Substitutions in a nanobody modelled against NIF3

A tyrosine set in a loop between a proline and a pair of glutamates is the most distinctive residue of this site on NGG1p interacting factor NIF3. Nearby lie a strand rich in charged residues and a second loop bearing a phenylalanine. The binder is a nanobody, and the target sequence may represent a single domain. All complexes are predicted, and every effect on binding is computed from them rather than measured.

Target: MFFHLFVYVPVQDAEKLKQALFNAGAGKYEHYDQCCWEVRGIGQFRPLTGSNPFIGAQNTLEKVEEVKIEMICEDEQIKGVLKALKENHPYEEPAYGVIGIKTLEDF

Starting nanobody: QVQLQESGGGLVQAGGSLRLSCAASGSSFRNYVVGWYRQAPGKQRELVAVIRLEGTEYADSVKGRFTISRDNAKNTVYLQMDSLRPEDTAVYYCNAYYARRKSLQYWGQGTQVTVSS

Predicted starting complex, target first:
Amino acid sequence: MFFHLFVYVPVQDAEKLKQALFNAGAGKYEHYDQCCWEVRGIGQFRPLTGSNPFIGAQNTLEKVEEVKIEMICEDEQIKGVLKALKENHPYEEPAYGVIGIKTLEDF
Amino acid sequence: QVQLQESGGGLVQAGGSLRLSCAASGSSFRNYVVGWYRQAPGKQRELVAVIRLEGTEYADSVKGRFTISRDNAKNTVYLQMDSLRPEDTAVYYCNAYYARRKSLQYWGQGTQVTVSS
Repeated sequence: MFFHLFVYVPVQDAEKLKQALFNAGAGKYEHYDQCCWEVRGIGQFRPLTGSNPFIGAQNTLEKVEEVKIEMICEDEQIKGVLKALKENHPYEEPAYGVIGIKTLEDF
Repeated sequence: QVQLQESGGGLVQAGGSLRLSCAASGSSFRNYVVGWYRQAPGKQRELVAVIRLEGTEYADSVKGRFTISRDNAKNTVYLQMDSLRPEDTAVYYCNAYYARRKSLQYWGQGTQVTVSS
């Protein structure tokens, strides 16, 4: 069974995170490894709690350059891969998820 | 971890100009909210200017005289200070802040600006 893994990460941290996920076993399919797809975009959030030391910062909408990374992962590897994701992501609460997928072999 | 190094301070006559630099090392501070603060002897540290991905803000006391800018390729933020006044005399500090990261902010050690009348 395969999963579609997706995660959002700041552009400056994307290569390190990809390598950690690959080392944990994600992005392997047939005779290929280090397989992924990525797209650069703008993430946003507004801090509701926690201090920002400059004037007007609290409750300010923040925008950051991020990459959405997508890769395939087998179910045997997914738990270790998600652990590597949490350990190597720069955020306390990363935005990520997994979706179960079917291929021709599942029909 | 980010380390910040300020430079460009010094002695200048009133009406003169200086350009401060805040260079980051250790890792990129791309996407960080970067601000310049200043502190005169016996005073509280105050915000001077801040730059975000989509905009800048300035203290009223420096608006129109100071300009903050960023060069991500050089991992550096600048403060161009024009029409300097004796009351601009202070130690200027750089701060980099990023709310969602495990380490929220970093400070430089400061650079002295002295404006003589």

Numbering runs sequentially along each chain and follows no antibody scheme. At the outset, the binder's CDR3 lies against that tyrosine, target Y91, while CDR1 and CDR2 meet the target strand from E62 to E65. Each mutant is built on, and compared with, the working design, which is initially the starting nanobody.

1. Y97I+R100W ranks far lower and is discarded. In CDR3, Y97 originally rests against target N52 and P53, while R100 lies on target F45 and Y91 and hydrogen-bonds to the backbone of E92 and E93. The mutant cannot be placed reliably, so the shortened side chain at 97 and the rigid ring at 100 both remain suspects.

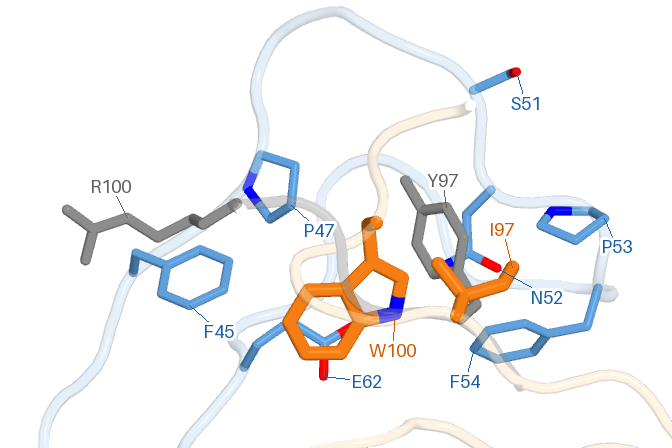
Y97I+R100W is overlaid on the earlier pose near target F45, N52 and P53, with old side chains gray, new ones orange and target residues blue. Only one of the repeated predictions is pictured each time, with dashes for its possible hydrogen bonds; the discussion ignores those that don't recur across predictions.

2. With N31M+N95R, the modelled interaction gets much weaker, and no dependable pose emerges. N31 of CDR1 hydrogen-bonds to target Q12 and the E65 backbone, which a methionine side chain is poorly equipped to do. N95 in CDR3 has no stable target contact, although arginine there could disturb the loop's base. Neither substitution is kept.

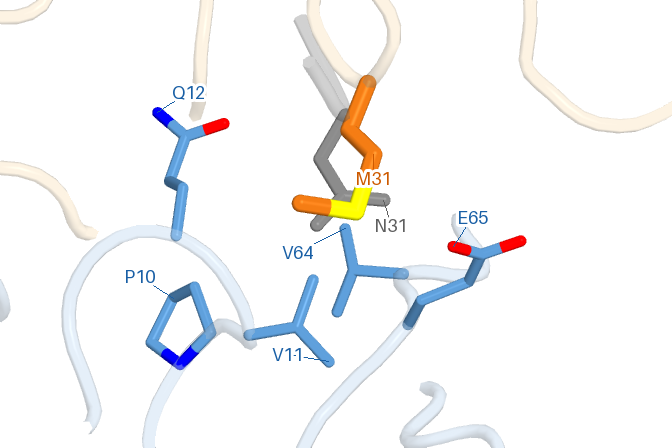
N31M is shown beside target Q12, V64 and E65.

3. V33I+V50S ranks about the same, and the working design stands. Position 33 in CDR1 only grazes target E62, and isoleucine adds a marginal touch on target F54. Neither valine nor serine at CDR2 position 50 holds a contact, consistent with the unchanged rank.

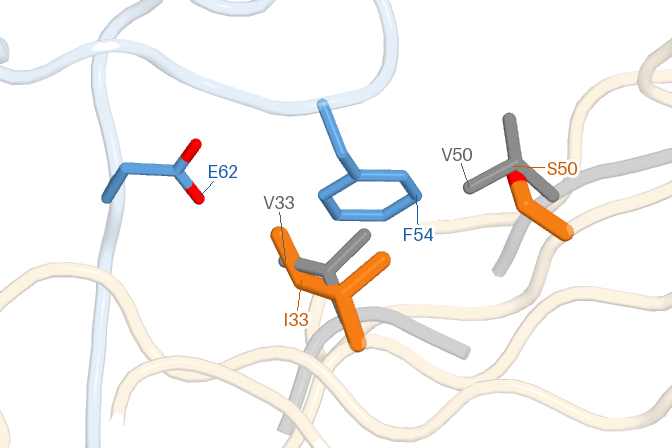
V33I+V50S is shown with target F54 and E62.

4. V50K+L104A is expected to enhance affinity and becomes the working design. K50 just reaches target I55, while CDR3 position 104 makes no stable contact as leucine or alanine. Elsewhere, binder Y97 gains target A57, and framework Y37 loses target F54. These small shifts do not clearly explain the gain, and neither substitution can be credited alone.

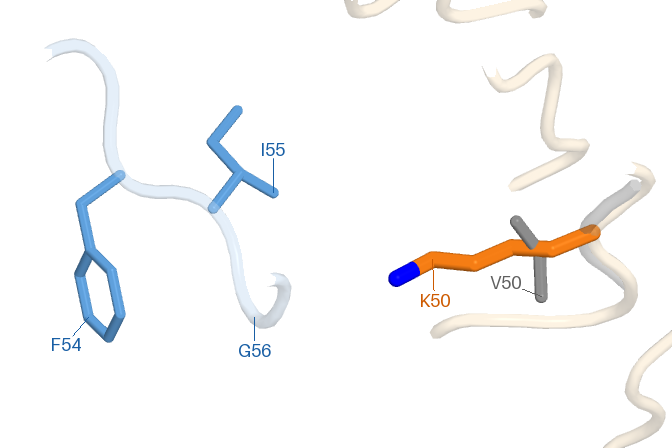
V50K is shown near target F54, I55 and G56.

5. R52F+A104V is expected to reduce affinity sharply and is dropped. R52 in CDR2 forms a salt bridge with target E62, and phenylalanine cannot pair with a carboxylate. That loss is a plausible cause, but the mutant's pose is uncertain and valine at 104 is not tested separately.

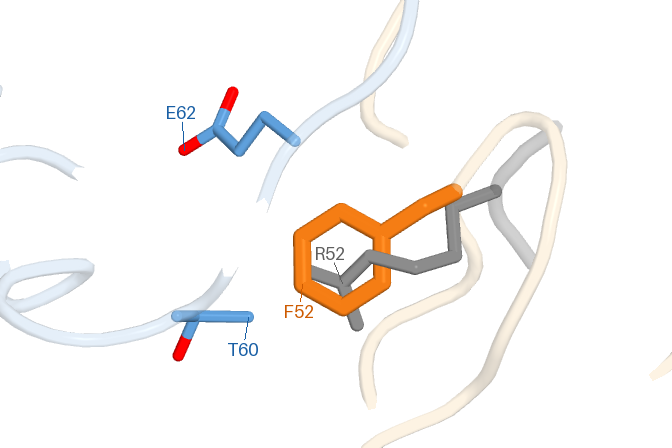
R52F is shown next to target T60 and E62.

6. The modelled interaction is essentially unchanged by V33I+R100K, which is not adopted. I33 still only brushes target E62. K100 preserves the packing against target F45 and Y91 and the backbone pairing with E92, but loses the hydrogen bond to E93. Binder Y97 picks up target F54 and the N52 backbone. Lysine's long aliphatic stem apparently serves much as arginine's does.

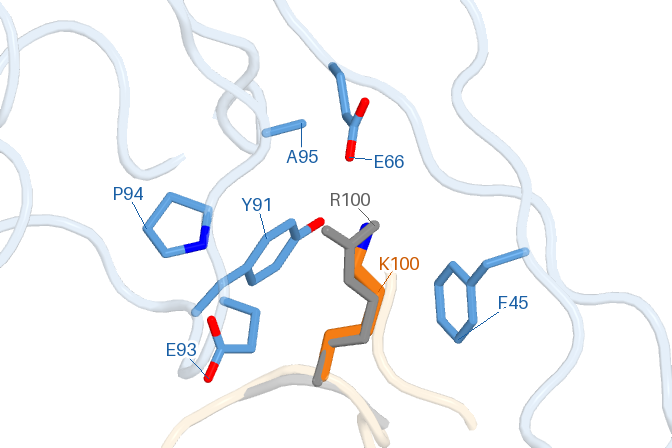
R100K is shown among target F45, E66, Y91 and E93.

7. R101K+K102R, an exchange of basic residues in CDR3, ranks lower and is not retained. K101 keeps the salt bridge to target D13 and the contact with P90 and Y91. R102 trades a hydrogen bond to the target K86 backbone for one to the Y91 backbone, and no longer nestles against P90 and Y91. Charge is conserved, so the poorer fit at 102 is the likelier cause.

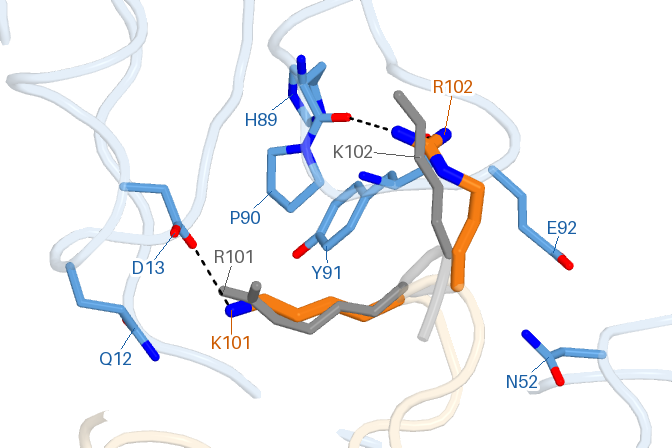
R101K+K102R is shown with target D13, H89, P90, Y91 and E92.

8. For K50L+R101L, the modelled interaction gets weaker, leaving the working design in place. L101 still covers target P90 and Y91 but cannot form the salt bridge with D13, and L50 gives up the faint contact with target I55. Binder R30 and K102 also lose hold of target V11 and K86, respectively. Added contacts from binder Y37 and Y97 to target F54 do not compensate, which suggests that the charge at 101 matters.

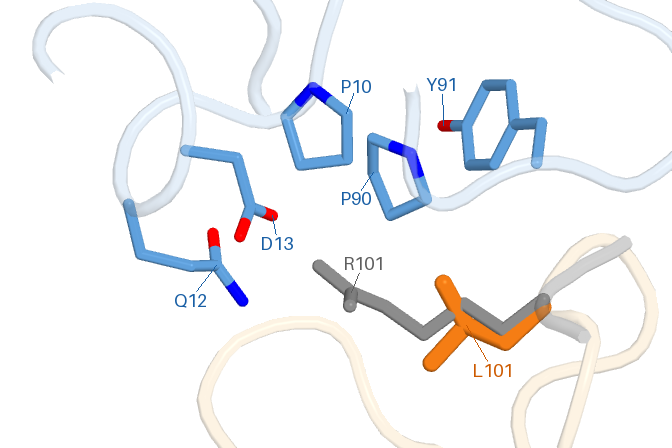
R101L is shown beside target D13, P90 and Y91.

9. L53Q+K102I ranks far lower and is rejected. L53 in CDR2 lies across target K63, V64 and E65, and glutamine makes that contact more polar. Isoleucine at 102 lacks the reach and the amine with which lysine can bond to the backbone of target K86 and H89. With no trustworthy pose, either change could be responsible.

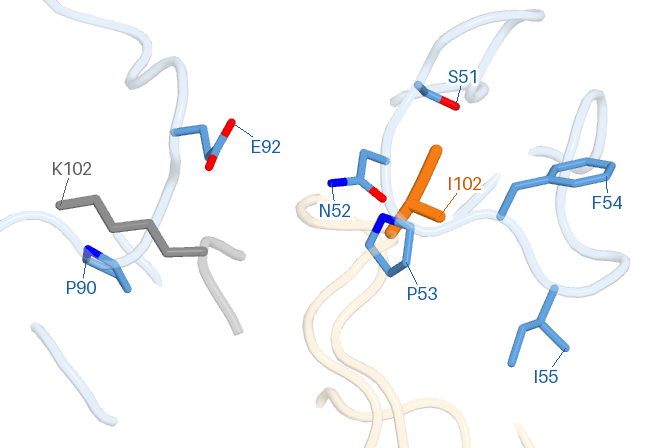
K102I is overlaid on the earlier pose near target N52, P53, P90 and E92.

10. A large reduction in affinity is expected for V33P+Y98F, which is set aside. Y98 in CDR3 sits against target V64 and Y91 and hydrogen-bonds to the latter, and phenylalanine keeps the ring but lacks the hydroxyl. Proline at 33 may also distort the strand leaving CDR1. The mutant has no well-defined pose to distinguish these explanations.

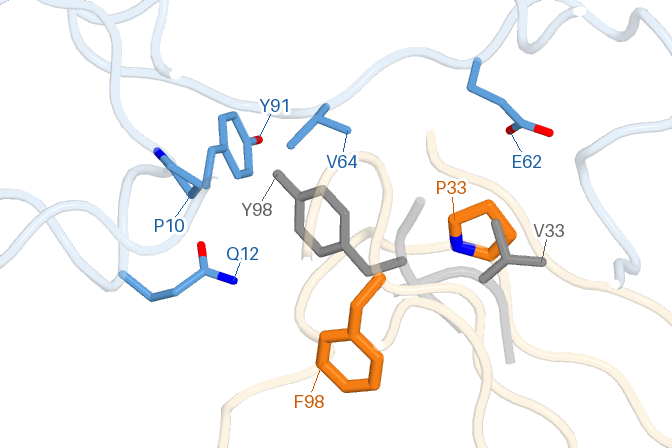
V33P+Y98F is shown with target E62, V64 and Y91.

11. L53Y+A104H is expected to leave affinity about where it is, so the working design is unchanged. Y53 keeps target K63 and E65 and exchanges V64 for I42. H104 reaches target N52, which also gains a backbone hydrogen bond from binder A99, and binder Y97 adds target F54. Both rings are accommodated, but the extra contacts bring no net benefit.

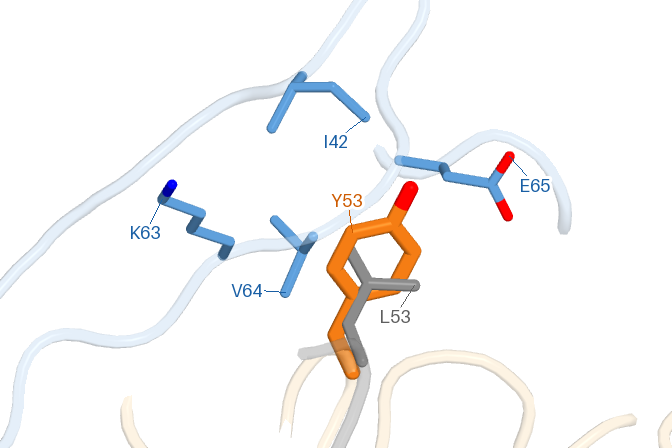
L53Y is shown against target I42, K63, V64 and E65.

12. The modelled interaction gets weaker with Y98M+R100F, and the pair is not kept. M98 only skims target Q12 and Y91, losing the tyrosine's packing and hydrogen bond. F100 retains target F45, Y91 and the E92 backbone pairing, and adds P47, but loses the bond to E93. Since the mutant with K100 loses that bond at no net cost, position 98 is the more probable source of the decline.

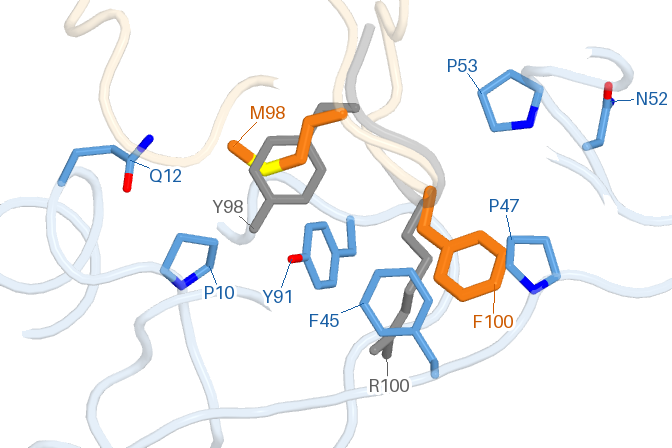
Y98M+R100F is shown near target Q12, F45, P47 and Y91.

13. Y32L+L53R ranks far lower and is abandoned, with no credible pose. Y32 in CDR1 makes only glancing contact with target Q12, though its ring may support the loop. Arginine at 53 would replace a hydrophobic contact with a positive charge close to target K63. The two effects cannot be separated.

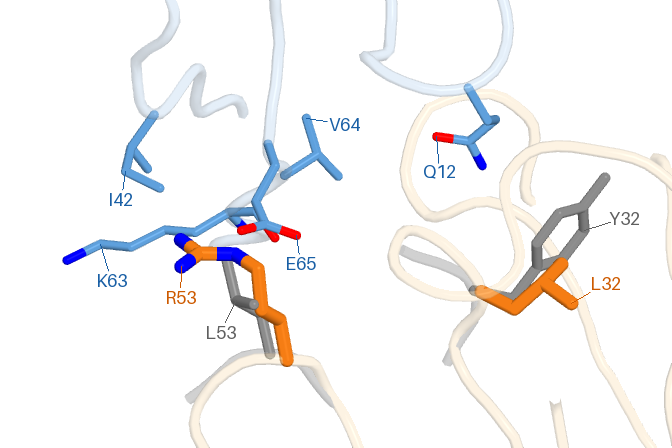
Y32L+L53R is overlaid on the earlier pose beside target Q12, K63, V64 and E65.

14. Y32L+A104L is expected to reduce affinity greatly and is not carried forward. Its placement is unreliable, and the sparse contacts of Y32 and A104 do not explain why. Leucine at 104 simply restores the starting residue, and Y32L recurs from the previous mutant, so a structural role for Y32 is a reasonable inference.

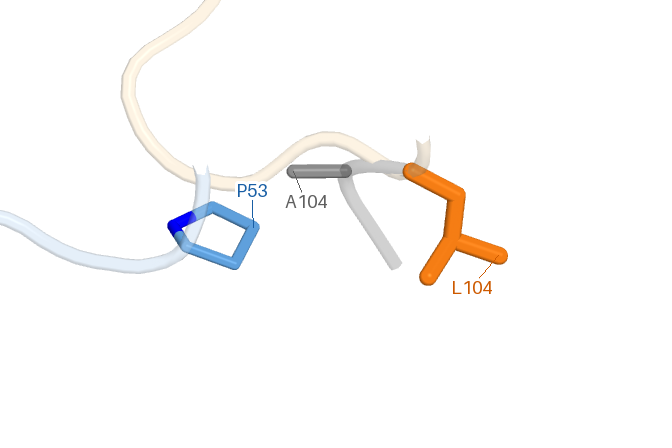
A104L is shown near target P53.

15. With L53W+A99W, the modelled interaction gets much weaker, and the mutant is discarded. A99 in CDR3 touches only target F45, whereas W99 spreads over F45, P47, S51 to P53, A57 and Q58, and hydrogen-bonds to E62. However, W53 loses target V64 and E65 while gaining I42, binder Y98 loses its hydrogen bond to target Y91, and binder Y97 leaves target A57. The added bulk appears to displace existing interactions.

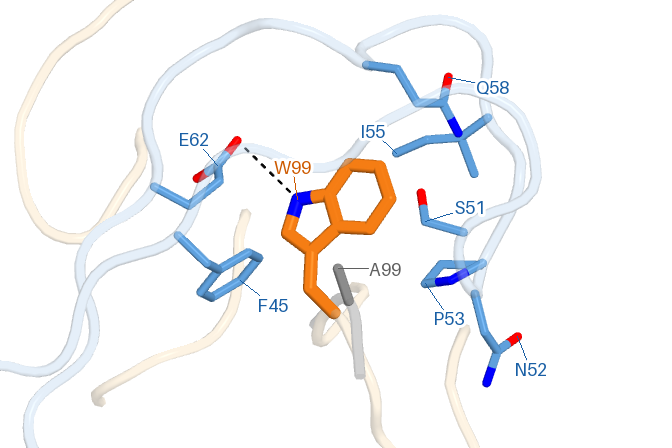
A99W is shown among target F45, N52, P53, Q58 and E62.

16. N31Y+R100L ranks far lower and is dropped, again without a reliable pose. Tyrosine may be too large for the place N31 occupies beside target Q12, V64 and E65. Leucine at 100 is shorter than arginine and lacks its hydrogen-bonding tip, and may fit less well against target F45 and Y91.

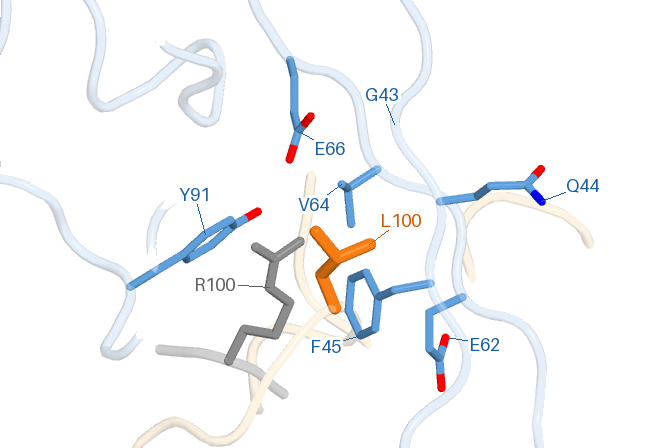
R100L is overlaid on the earlier pose near target F45, E66 and Y91.

17. The modelled interaction gets stronger with N31S+Y97W, which becomes the working design. S31 keeps target V64 and the hydrogen bond to the E65 backbone, and swaps the bond to Q12 for another to E65. Binder S28 now bonds to Q12 through the backbone. W97 leaves target P53, retains A57, and extends over F54 and E62. Binder R101 shifts from target P90 to P10, and binder R30 loses target V11. The compact hydroxyl and the broader ring may both contribute.

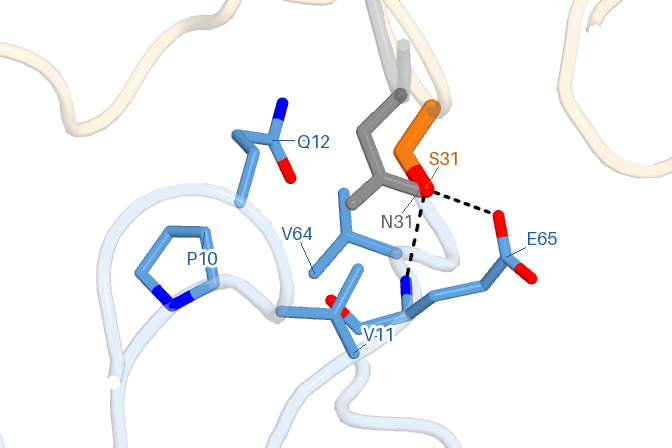
N31S is shown beside target Q12, V64 and E65.

The best design overall carries N31S+V50K+Y97W+L104A. It ranks far higher than the starting nanobody, and its interface is predicted with confidence.

Final nanobody: QVQLQESGGGLVQAGGSLRLSCAASGSSFRSYVVGWYRQAPGKQRELVAKIRLEGTEYADSVKGRFTISRDNAKNTVYLQMDSLRPEDTAVYYCNAWYARRKSAQYWGQGTQVTVSS

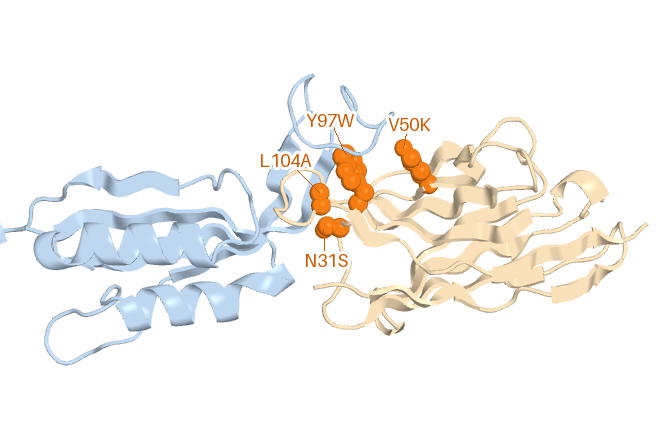
The final complex is shown with the target pale blue, the binder pale orange and the side chains that differ from the start as orange spheres.

The predictions favor a binder that surrounds target Y91 with CDR3. This calls for tyrosine at 98 to pack and hydrogen-bond, a long basic residue at 100 against target F45, a positive charge at 101 for target D13, and lysine at 102 to reach the backbone of target K86 and H89. A broad aromatic at 97 suits target F54 and A57, next to a small residue at 99.

Along the target strand, the models favor a small hydrogen-bonding residue at binder position 31 and leucine, or tyrosine, at 53. Complementary charges complete the interface, with binder R30, R52 and E54 pairing with target E65, E62 and K63, respectively.

Because every mutant carries paired substitutions, the warnings are tentative. The predictions argue against bulk at 31 or 99, glutamine or arginine at 53, proline at 33, replacement of Y32 or Y98, and removal of the charges at 52, 101 and 102. Added contact area is not favored when it costs the hydrogen bonds and packing already in place.